Designing a minibinder for a Bacillaceae gamma-glutamylcyclotransferase family protein

Target sequence: MNKHLVFVYGTLRANQGNHHFLRTASIIAQHSWTTGKLYNVGCGYPAMTLEHGSKVYGELYKVSDEVLVQLDMLEDYQKDNLENGLYDRTVRTVYTNDQVHDAILYFFTMEQVKFLRQIKSGDWVADQSKGHRL

Starting binder sequence: MEEFKEKQKKAFEEELKYFKKLINKDGELSKKLKNLANKLDKAKDEFEEVVEEIEGNSPEEQEEYFEKQDIVFRKILILMAIIEQYIKALK

This is the structural model for those sequences.
């Protein structure tokens, strides 16, 4: 049963390499955004921070307990052992065209992004498709 | 499929060896890098454990472990990318 609202902004988005983890999820919004900054980690992956002053664009899904466990594993979120994990997880306000939601998202700390390049557009898919104009 | 995953494993192990050599060359620069290298070593151990589970289980159970293997491999790639940026920035 799908009951967790999750905002995805990178490789979990539609037509991206990890979207298959959401194969049983219900799509809530194809176009959504939250406050934060987006960074290029390298090797085809992004990460966002919770910084003010920019937007991160993404998609909103409703997922089961089982899928949420898989996402926590994928992002290496270790609730009681954050220093040994990779991504952290929180609940943030996410905006769509006509609604406001509280949704789960995965993020990096400022220390983790210190030497990473910001994607100023805040849109991973748009940034990845710059070579596919036509 | 098994040949492709083994090829990825081999390439990963060579890159890990390279990063460990870079980290070990500089004691002071390396405090943050040592922490990242420790995470990378733990991820390598996790990867090896998943490989052992695959080899020790029936074909019906192996598909679950292949997905877990892919997840751990992704973590390793991300850690290596972060380490590379740290090294580049501190030169």
């Amino acid at each position: 049963m799908n009951k967790h609202l999750v905002f995805v902004y990178g490789t979990l988005r539609a037509n991206q390499g990890n979207h298959h983890f959401l194969r049983t999820a219900s799509i809530i919004a194809q176009h959504s955004w939250t406050t934060g900054k987006l960074y290029n980690v390298g090797c085809g992956y992004p990460a966002m921070t919770l910084e003010h002053g920019s937007k991160v664009y993404g998609e909103l899904y409703k997922v089961s307990d089982e899928v949420l466990v898989q996402l926590d594993m994928l992002e290496d979120y270790q609730k009681d052992n954050l220093e040994n994990g990779l991504y952290d997880r929180t609940v943030r306000t996410v905006y769509t065209n006509d609604q406001v939601h509280d949704a789960i998202l995965y993020f990096f700390t400022m220390e983790q992004v210190k030497f990473l390049r910001q994607i100023k557009s805040g849109d991973w898919v748009a940034d990845q498709s710059k070579g596919h104009r036509l | 499929m098994e040949e492709f995953k083994e090829k990825q494993k081999k390439a990963f192990e060579e890159e890990l060896k390279y990063f460990k050599k870079l980290i070990n060359k500089d004691g002071e620069l390396s405090k943050k890098l040592k922490n990242l290298a420790n995470k990378l070593d733990k991820a390598k151990d996790e990867f090896e454990e998943v490989v052992e589970e695959i080899e020790g289980n029936s074909p019906e159970e192996q598909e679950e472990y292949f997905e877990k293997q892919d997840i751990v491999f992704r973590k390793i790639l991300i850690l290596m990318a972060i380490i590379e940026q740290y090294i580049k920035a501190l030169k």

Every structure and outcome here is a computed prediction, with no experiment behind it.

Design 1. Problem: K39P, R74A and Q85H are made together. Binder K39, in helix 2, hydrogen-bonds to the backbone of target E83 and G85. In helix 3, R74 contacts target Y45 and L74 and forms a salt bridge with E75, while Q85 touches target L116. Do these changes improve or worsen predicted binding? Solution: They worsen it greatly, and the start remains the parent sequence. No reliable bound arrangement emerges. Proline may disrupt helix 2, but no change is tested alone.

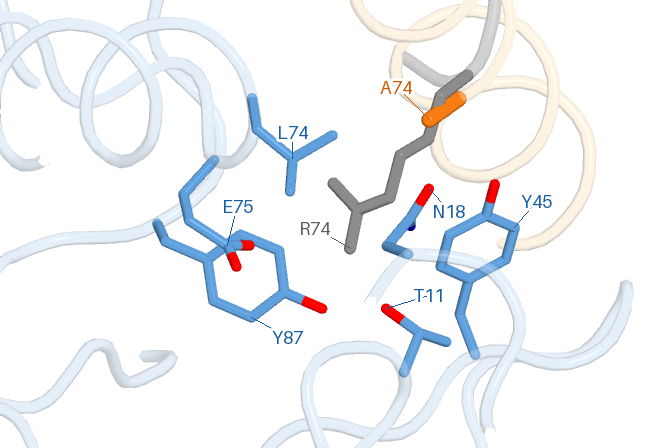
R74A near target Y45, L74 and E75, with the old side chain gray, the new one orange and target residues blue. Throughout, dashed lines are the polar contacts of just the one model drawn; the description keeps to bonds found in a majority of the models.

Design 2. Problem: Binder L79, in helix 3, rests against target loop residue L86. What does L79E do to predicted affinity? Solution: It reduces it and is dropped. The binder's placement becomes uncertain, perhaps because a charged side chain is a poor partner for leucine.

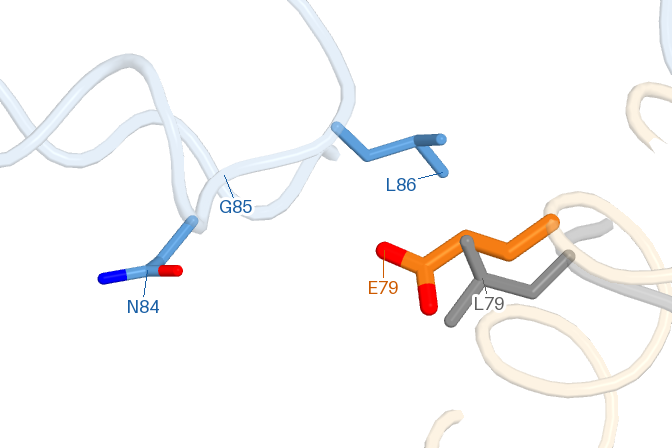
L79E with target N84, G85 and L86.

Design 3. Problem: Binder Y86, in helix 3, hydrogen-bonds to the backbone of target E111 and lies against F115. Any predicted binding penalty from Y86R? Solution: None, and no bonus either, so tyrosine stays. Arginine keeps both contacts and adds a salt bridge to E111, which may be too exposed to count for much.

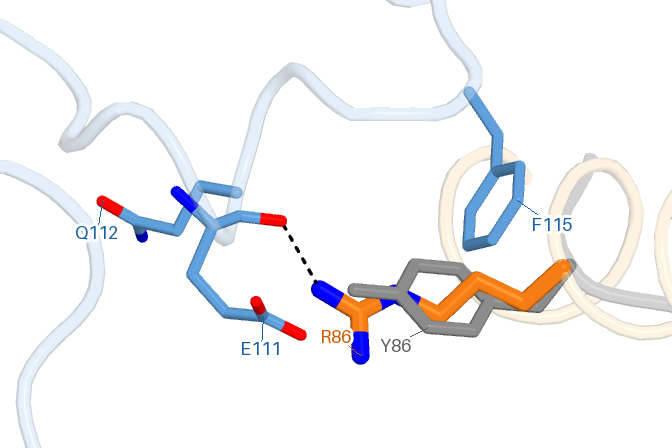
Y86R with target E111, Q112 and F115.

Design 4. Problem: In helix 3, binder K75 forms a salt bridge with target D76, and A89 touches target F115. Does K75L with A89S improve predicted binding, or is it a liability? Solution: It's a liability, and neither change is kept. The complex cannot be modelled with confidence. Losing the charge pair or placing a hydroxyl against an aromatic ring could be responsible.

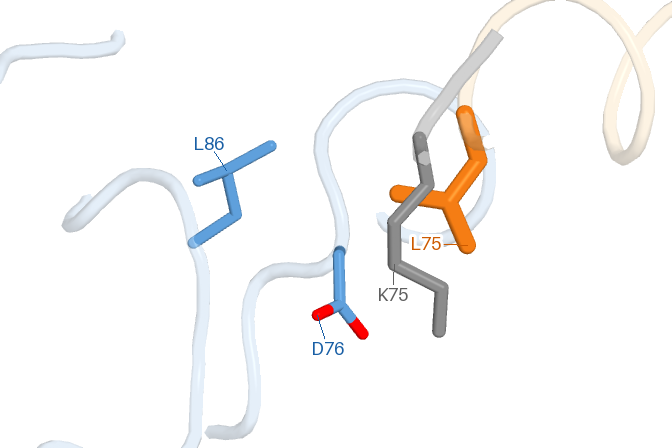
K75L with target D76 and L86.

Design 5. Problem: Binder R74 lies against target Y45 and L74, bonding to the L74 backbone and pairing with E75. Tighter or looser predicted binding after R74Q? Solution: Tighter, and this becomes the parent sequence. Glutamine gives up L74 and E75, stays against Y45 and hydrogen-bonds to target N18. A shorter, neutral amide seems to fit this partly polar spot better.

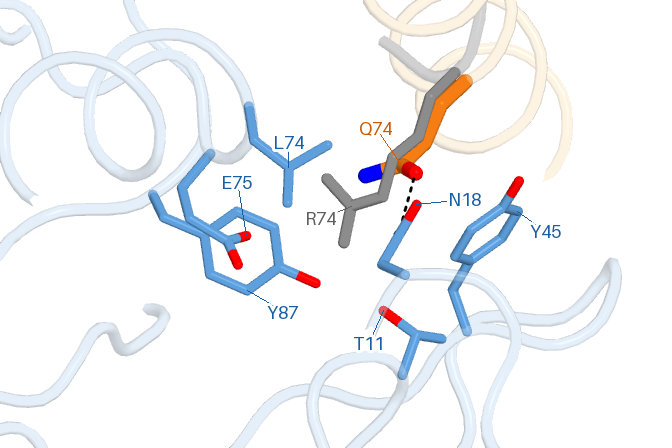
R74Q with target N18, Y45, L74 and E75.

Design 6. Problem: Binder I78, in helix 3, sits against target strand residue Y45 and loop residue L86. Can you tell whether I78E improves or worsens modelled binding? Solution: It worsens it sharply and is discarded. No dependable complex is found, probably because burying a carboxylate between hydrophobic side chains strips away its water without compensation.

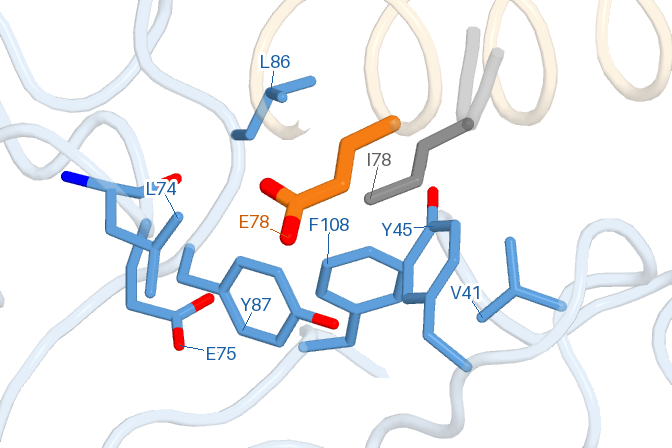
I78E with target V41, Y45, L86 and F108.

Design 7. Problem: In helix 3, binder L77 touches target Y45, and Q85 touches target L116. What do L77W and Q85W together do to expected affinity? Solution: They reduce it greatly, so the parent sequence stands. W77 leaves Y45 and only grazes target C43. W85 keeps L116 and bonds to the target V41 backbone, but binder K32 and Y86 each lose a contact with target E111. The two large rings may push the binder out of position.

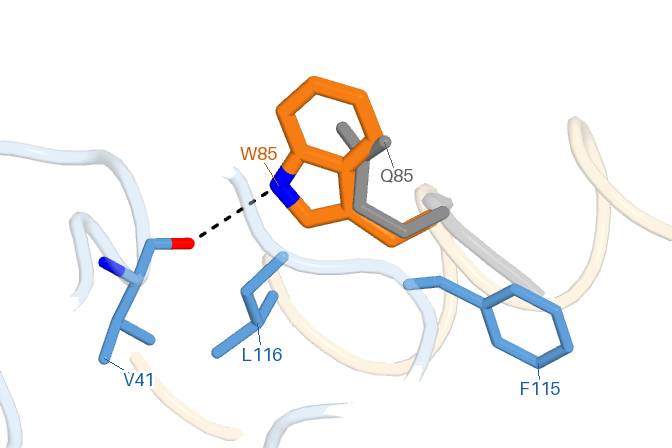
Q85W with target V41, F115 and L116.

Design 8. Problem: Binder A89, late in helix 3, touches target loop residue F115. Any computed binding penalty from A89L? Solution: Yes, a penalty, and alanine stays. Leucine still meets F115 and binder A81 gains target C43, while Y86 loses its hydrogen bond to target E111. The added bulk may shift this end of the helix.

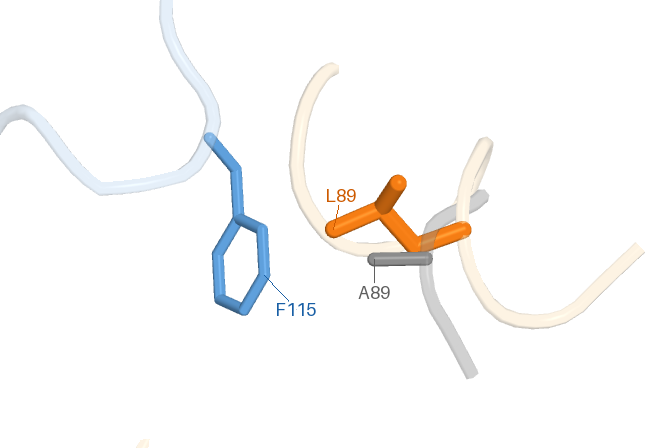
A89L with target F115.

Design 9. Problem: Binder L79 contacts target L86. Does L79F improve modelled binding, or is it a liability? Solution: It's a liability and is dropped. Phenylalanine touches the same residue, so the contacts do not explain the loss.

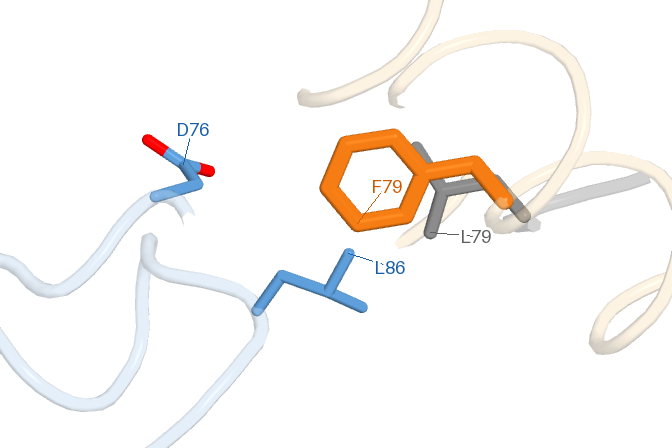
L79F with target D76 and L86.

Design 10. Problem: Binder K31, in helix 2, has no consistent target partner, I78 meets target Y45 and L86, and Q85 meets target L116. Tighter or looser predicted binding after K31G, I78E and Q85A? Solution: Much looser, and the design is discarded. The binder has no reliable placement. I78E did the same alone, so it could account for the whole loss.

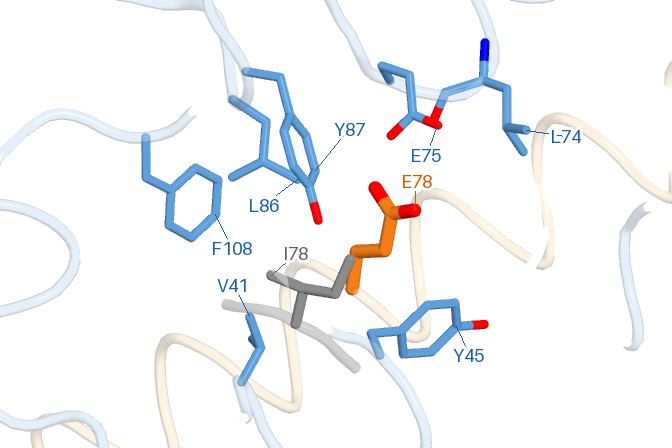
I78E with target Y45, L86 and Y87.

Design 11. Problem: Binder Q74 hydrogen-bonds to target N18 and rests on Y45. Does Q74Y improve or worsen expected binding? Solution: It worsens it greatly, so glutamine stays. Tyrosine contacts target Y45 and L74 but loses N18. Binder E67 gains a salt bridge to target R23 and I71 gains target M73, yet these apparently cannot make up for replacing a well-placed amide with a bulky ring.

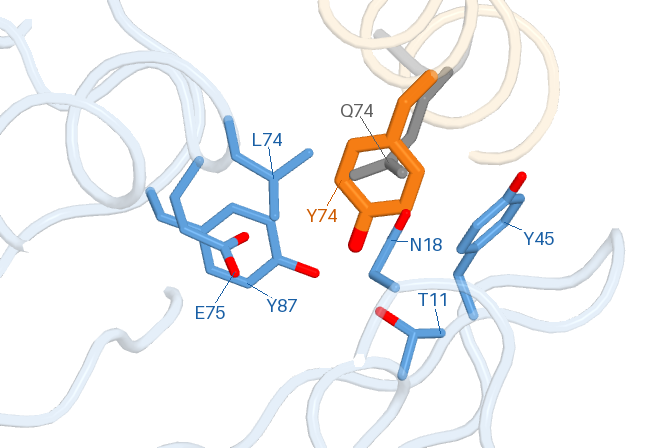
Q74Y with target N18, Y45 and L74.

Design 12. Problem: In helix 2, binder K32 forms a salt bridge with target E111, and K34 has no regular partner. Binder Q85 touches target L116. What do K32A, K34R and Q85A do to predicted affinity? Solution: They raise it, and all three enter the parent sequence. A32 touches E111 without the charge pair, R34 remains unengaged, and A85 meets target F115. Binder Y86 loses its hydrogen bond to E111, so that bond seems dispensable. Smaller side chains may allow a closer fit, though no single change can be credited.

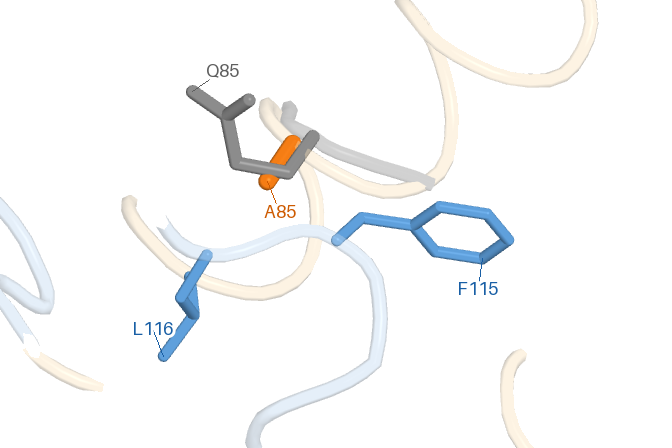
Q85A with target F115 and L116.

Design 13. Problem: In helix 3, binder I71 contacts target helix residues F21 and L74, and Q74 now hydrogen-bonds to both target N18 and Y45. Any predicted binding penalty from I71W with Q74V? Solution: Yes, and neither is kept. W71 trades L74 for M73, and V74 touches Y45 without either hydrogen bond. Binder K42 gains target N84, but binder E67, L77 and A81 lose target F21, Y45 and G42, respectively. Added bulk, lost polarity or both may be responsible.

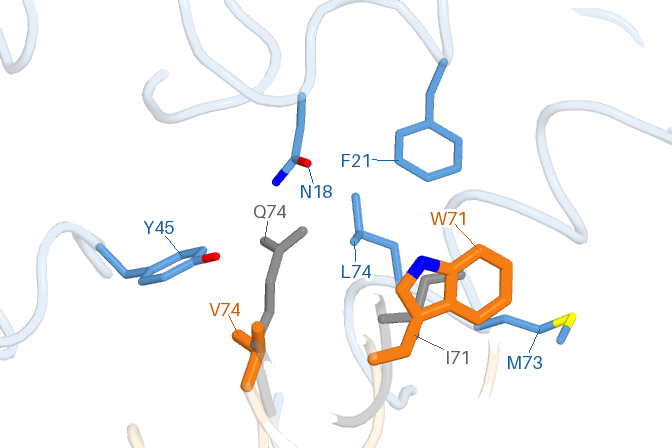
I71W and Q74V with target N18, F21, Y45, M73 and L74.

Design 14. Problem: Binder I78 still lies against target Y45 and L86. In the updated parent sequence, does I78E improve computed binding, or is it a liability? Solution: It's a severe liability and is dropped. Again no trustworthy complex emerges, which suggests this hydrophobic patch resists a negative charge despite the changes elsewhere.

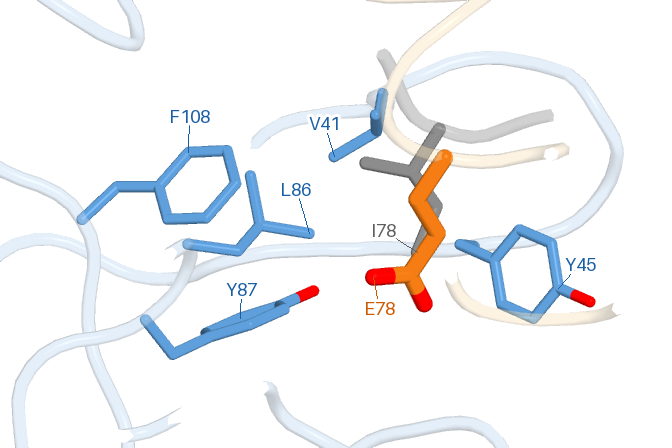
I78E with target V41, Y45, L86 and F108.

Design 15. Problem: In helix 3, binder K75 pairs with target D76, and I82 contacts target V41 and F108. Tighter or looser modelled binding after K75Y and I82F? Solution: Far looser, so the parent sequence stands. The binder's position becomes uncertain. Tyrosine cannot form the salt bridge, and phenylalanine may crowd its neighbors, but their effects cannot be separated.

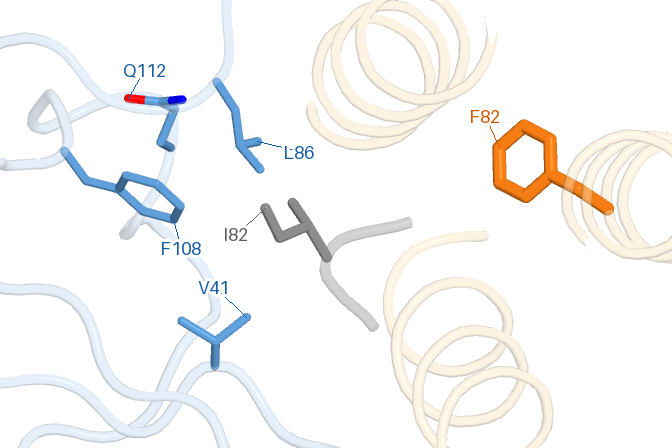
I82F with target V41, L86 and F108, the variant overlaid on the earlier design's pose.

Design 16. Problem: Binder I71 touches target F21 and L74, and binder L77 touches target Y45. Do I71A and L77M improve or worsen predicted binding? Solution: Neither; the pair looks neutral and is not kept. A71 meets target M73 and L74, and M77 meets target C43. Binder E67 gains a salt bridge to target R23, while K68 and Q74 gain target M73 and L74. Binder Q74 loses its hydrogen bond to Y45, and I82 loses target V41. The gains and losses may cancel.

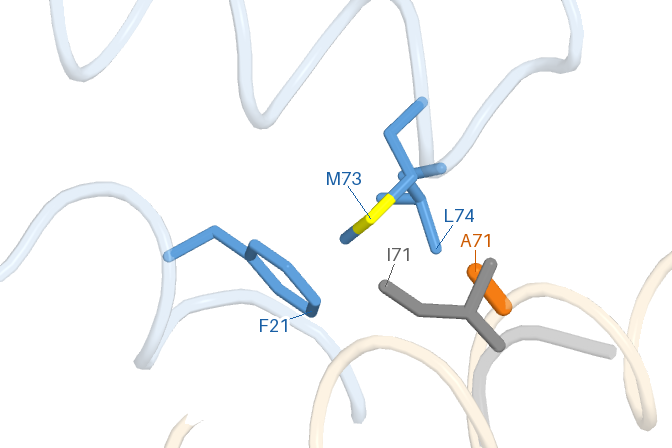
I71A with target F21, M73 and L74.

Design 17. Problem: Binder F4, in helix 1, makes no lasting contact with the target. What does F4A do to expected affinity? Solution: It leaves it about the same, and F4 stays. Alanine finds no partner either, as expected away from the interface.

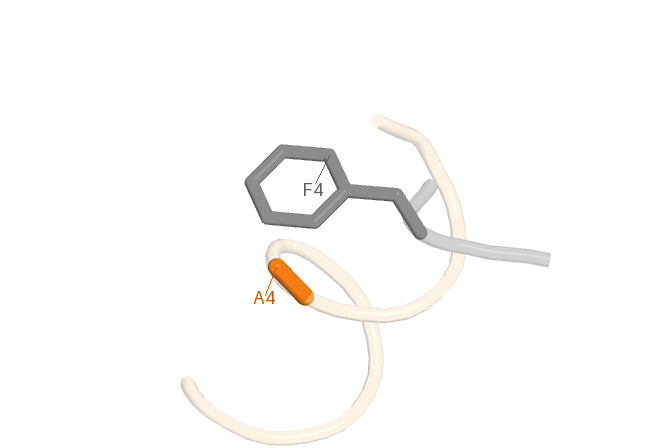
F4A, with the old binder overlaid on the new pose and no target residue near enough to draw.

Design 18. Problem: Binder L29 and N38, both in helix 2, lack consistent target contacts. Any predicted binding penalty from L29N with N38R? Solution: None; it's a bonus, and both enter the parent sequence. N29 hydrogen-bonds to target K114 and touches F115, while R38 hydrogen-bonds to target N84. These polar side chains probably extend the interface along helix 2, though their separate contributions are unknown.

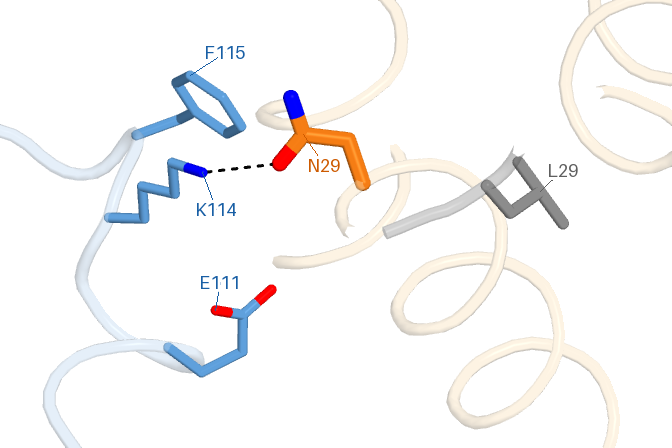
L29N with target E111, K114 and F115, the old binder overlaid on the new pose.

Design 18 is the best overall. It carries L29N, K32A, K34R, N38R, R74Q and Q85A, has a confidently modelled interface, and is predicted to bind far better than the start.

Final binder sequence: MEEFKEKQKKAFEEELKYFKKLINKDGENSKALRNLARKLDKAKDEFEEVVEEIEGNSPEEQEEYFEKQDIVFQKILILMAIIEAYIKALK

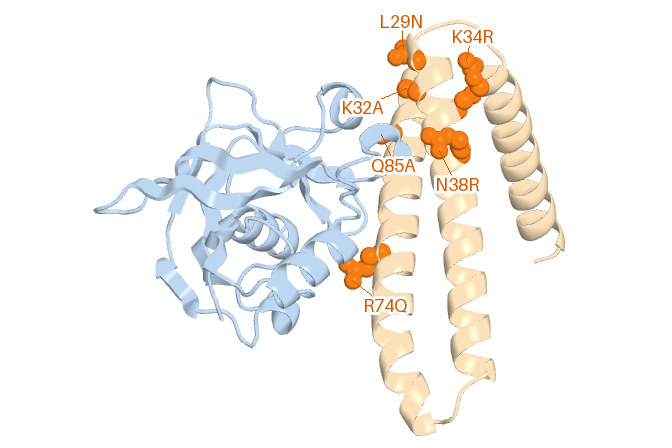
The final complex, with the target pale blue, the binder pale orange and side chains that differ from the start as orange spheres.

The predictions favor a hydrophobic face on binder helix 3, with I78 against target Y45 and L86, L79 against target L86, and I82 against target F108. At binder position 74 they favor glutamine, which hydrogen-bonds to target N18 and Y45, over arginine or tyrosine. Near target F115, alanine beats leucine at binder 89, and alanine at 85 belongs to an improved combination. Binder 86 accepts tyrosine or arginine, and positions 71 and 77 tolerate alanine and methionine together.

Around that face, the favored design has polar contacts from binder N29 to target K114, R38 to target N84, K39 to the target E83 and G85 backbone, and K75 to target D76, although none is tested alone.

The predictions argue against glutamate at binder 78 or 79, and against proline in helix 2 with less certainty. They also disfavor added bulk on the binding face: every design that introduces an aromatic ring there fares worse, even when it gains contacts.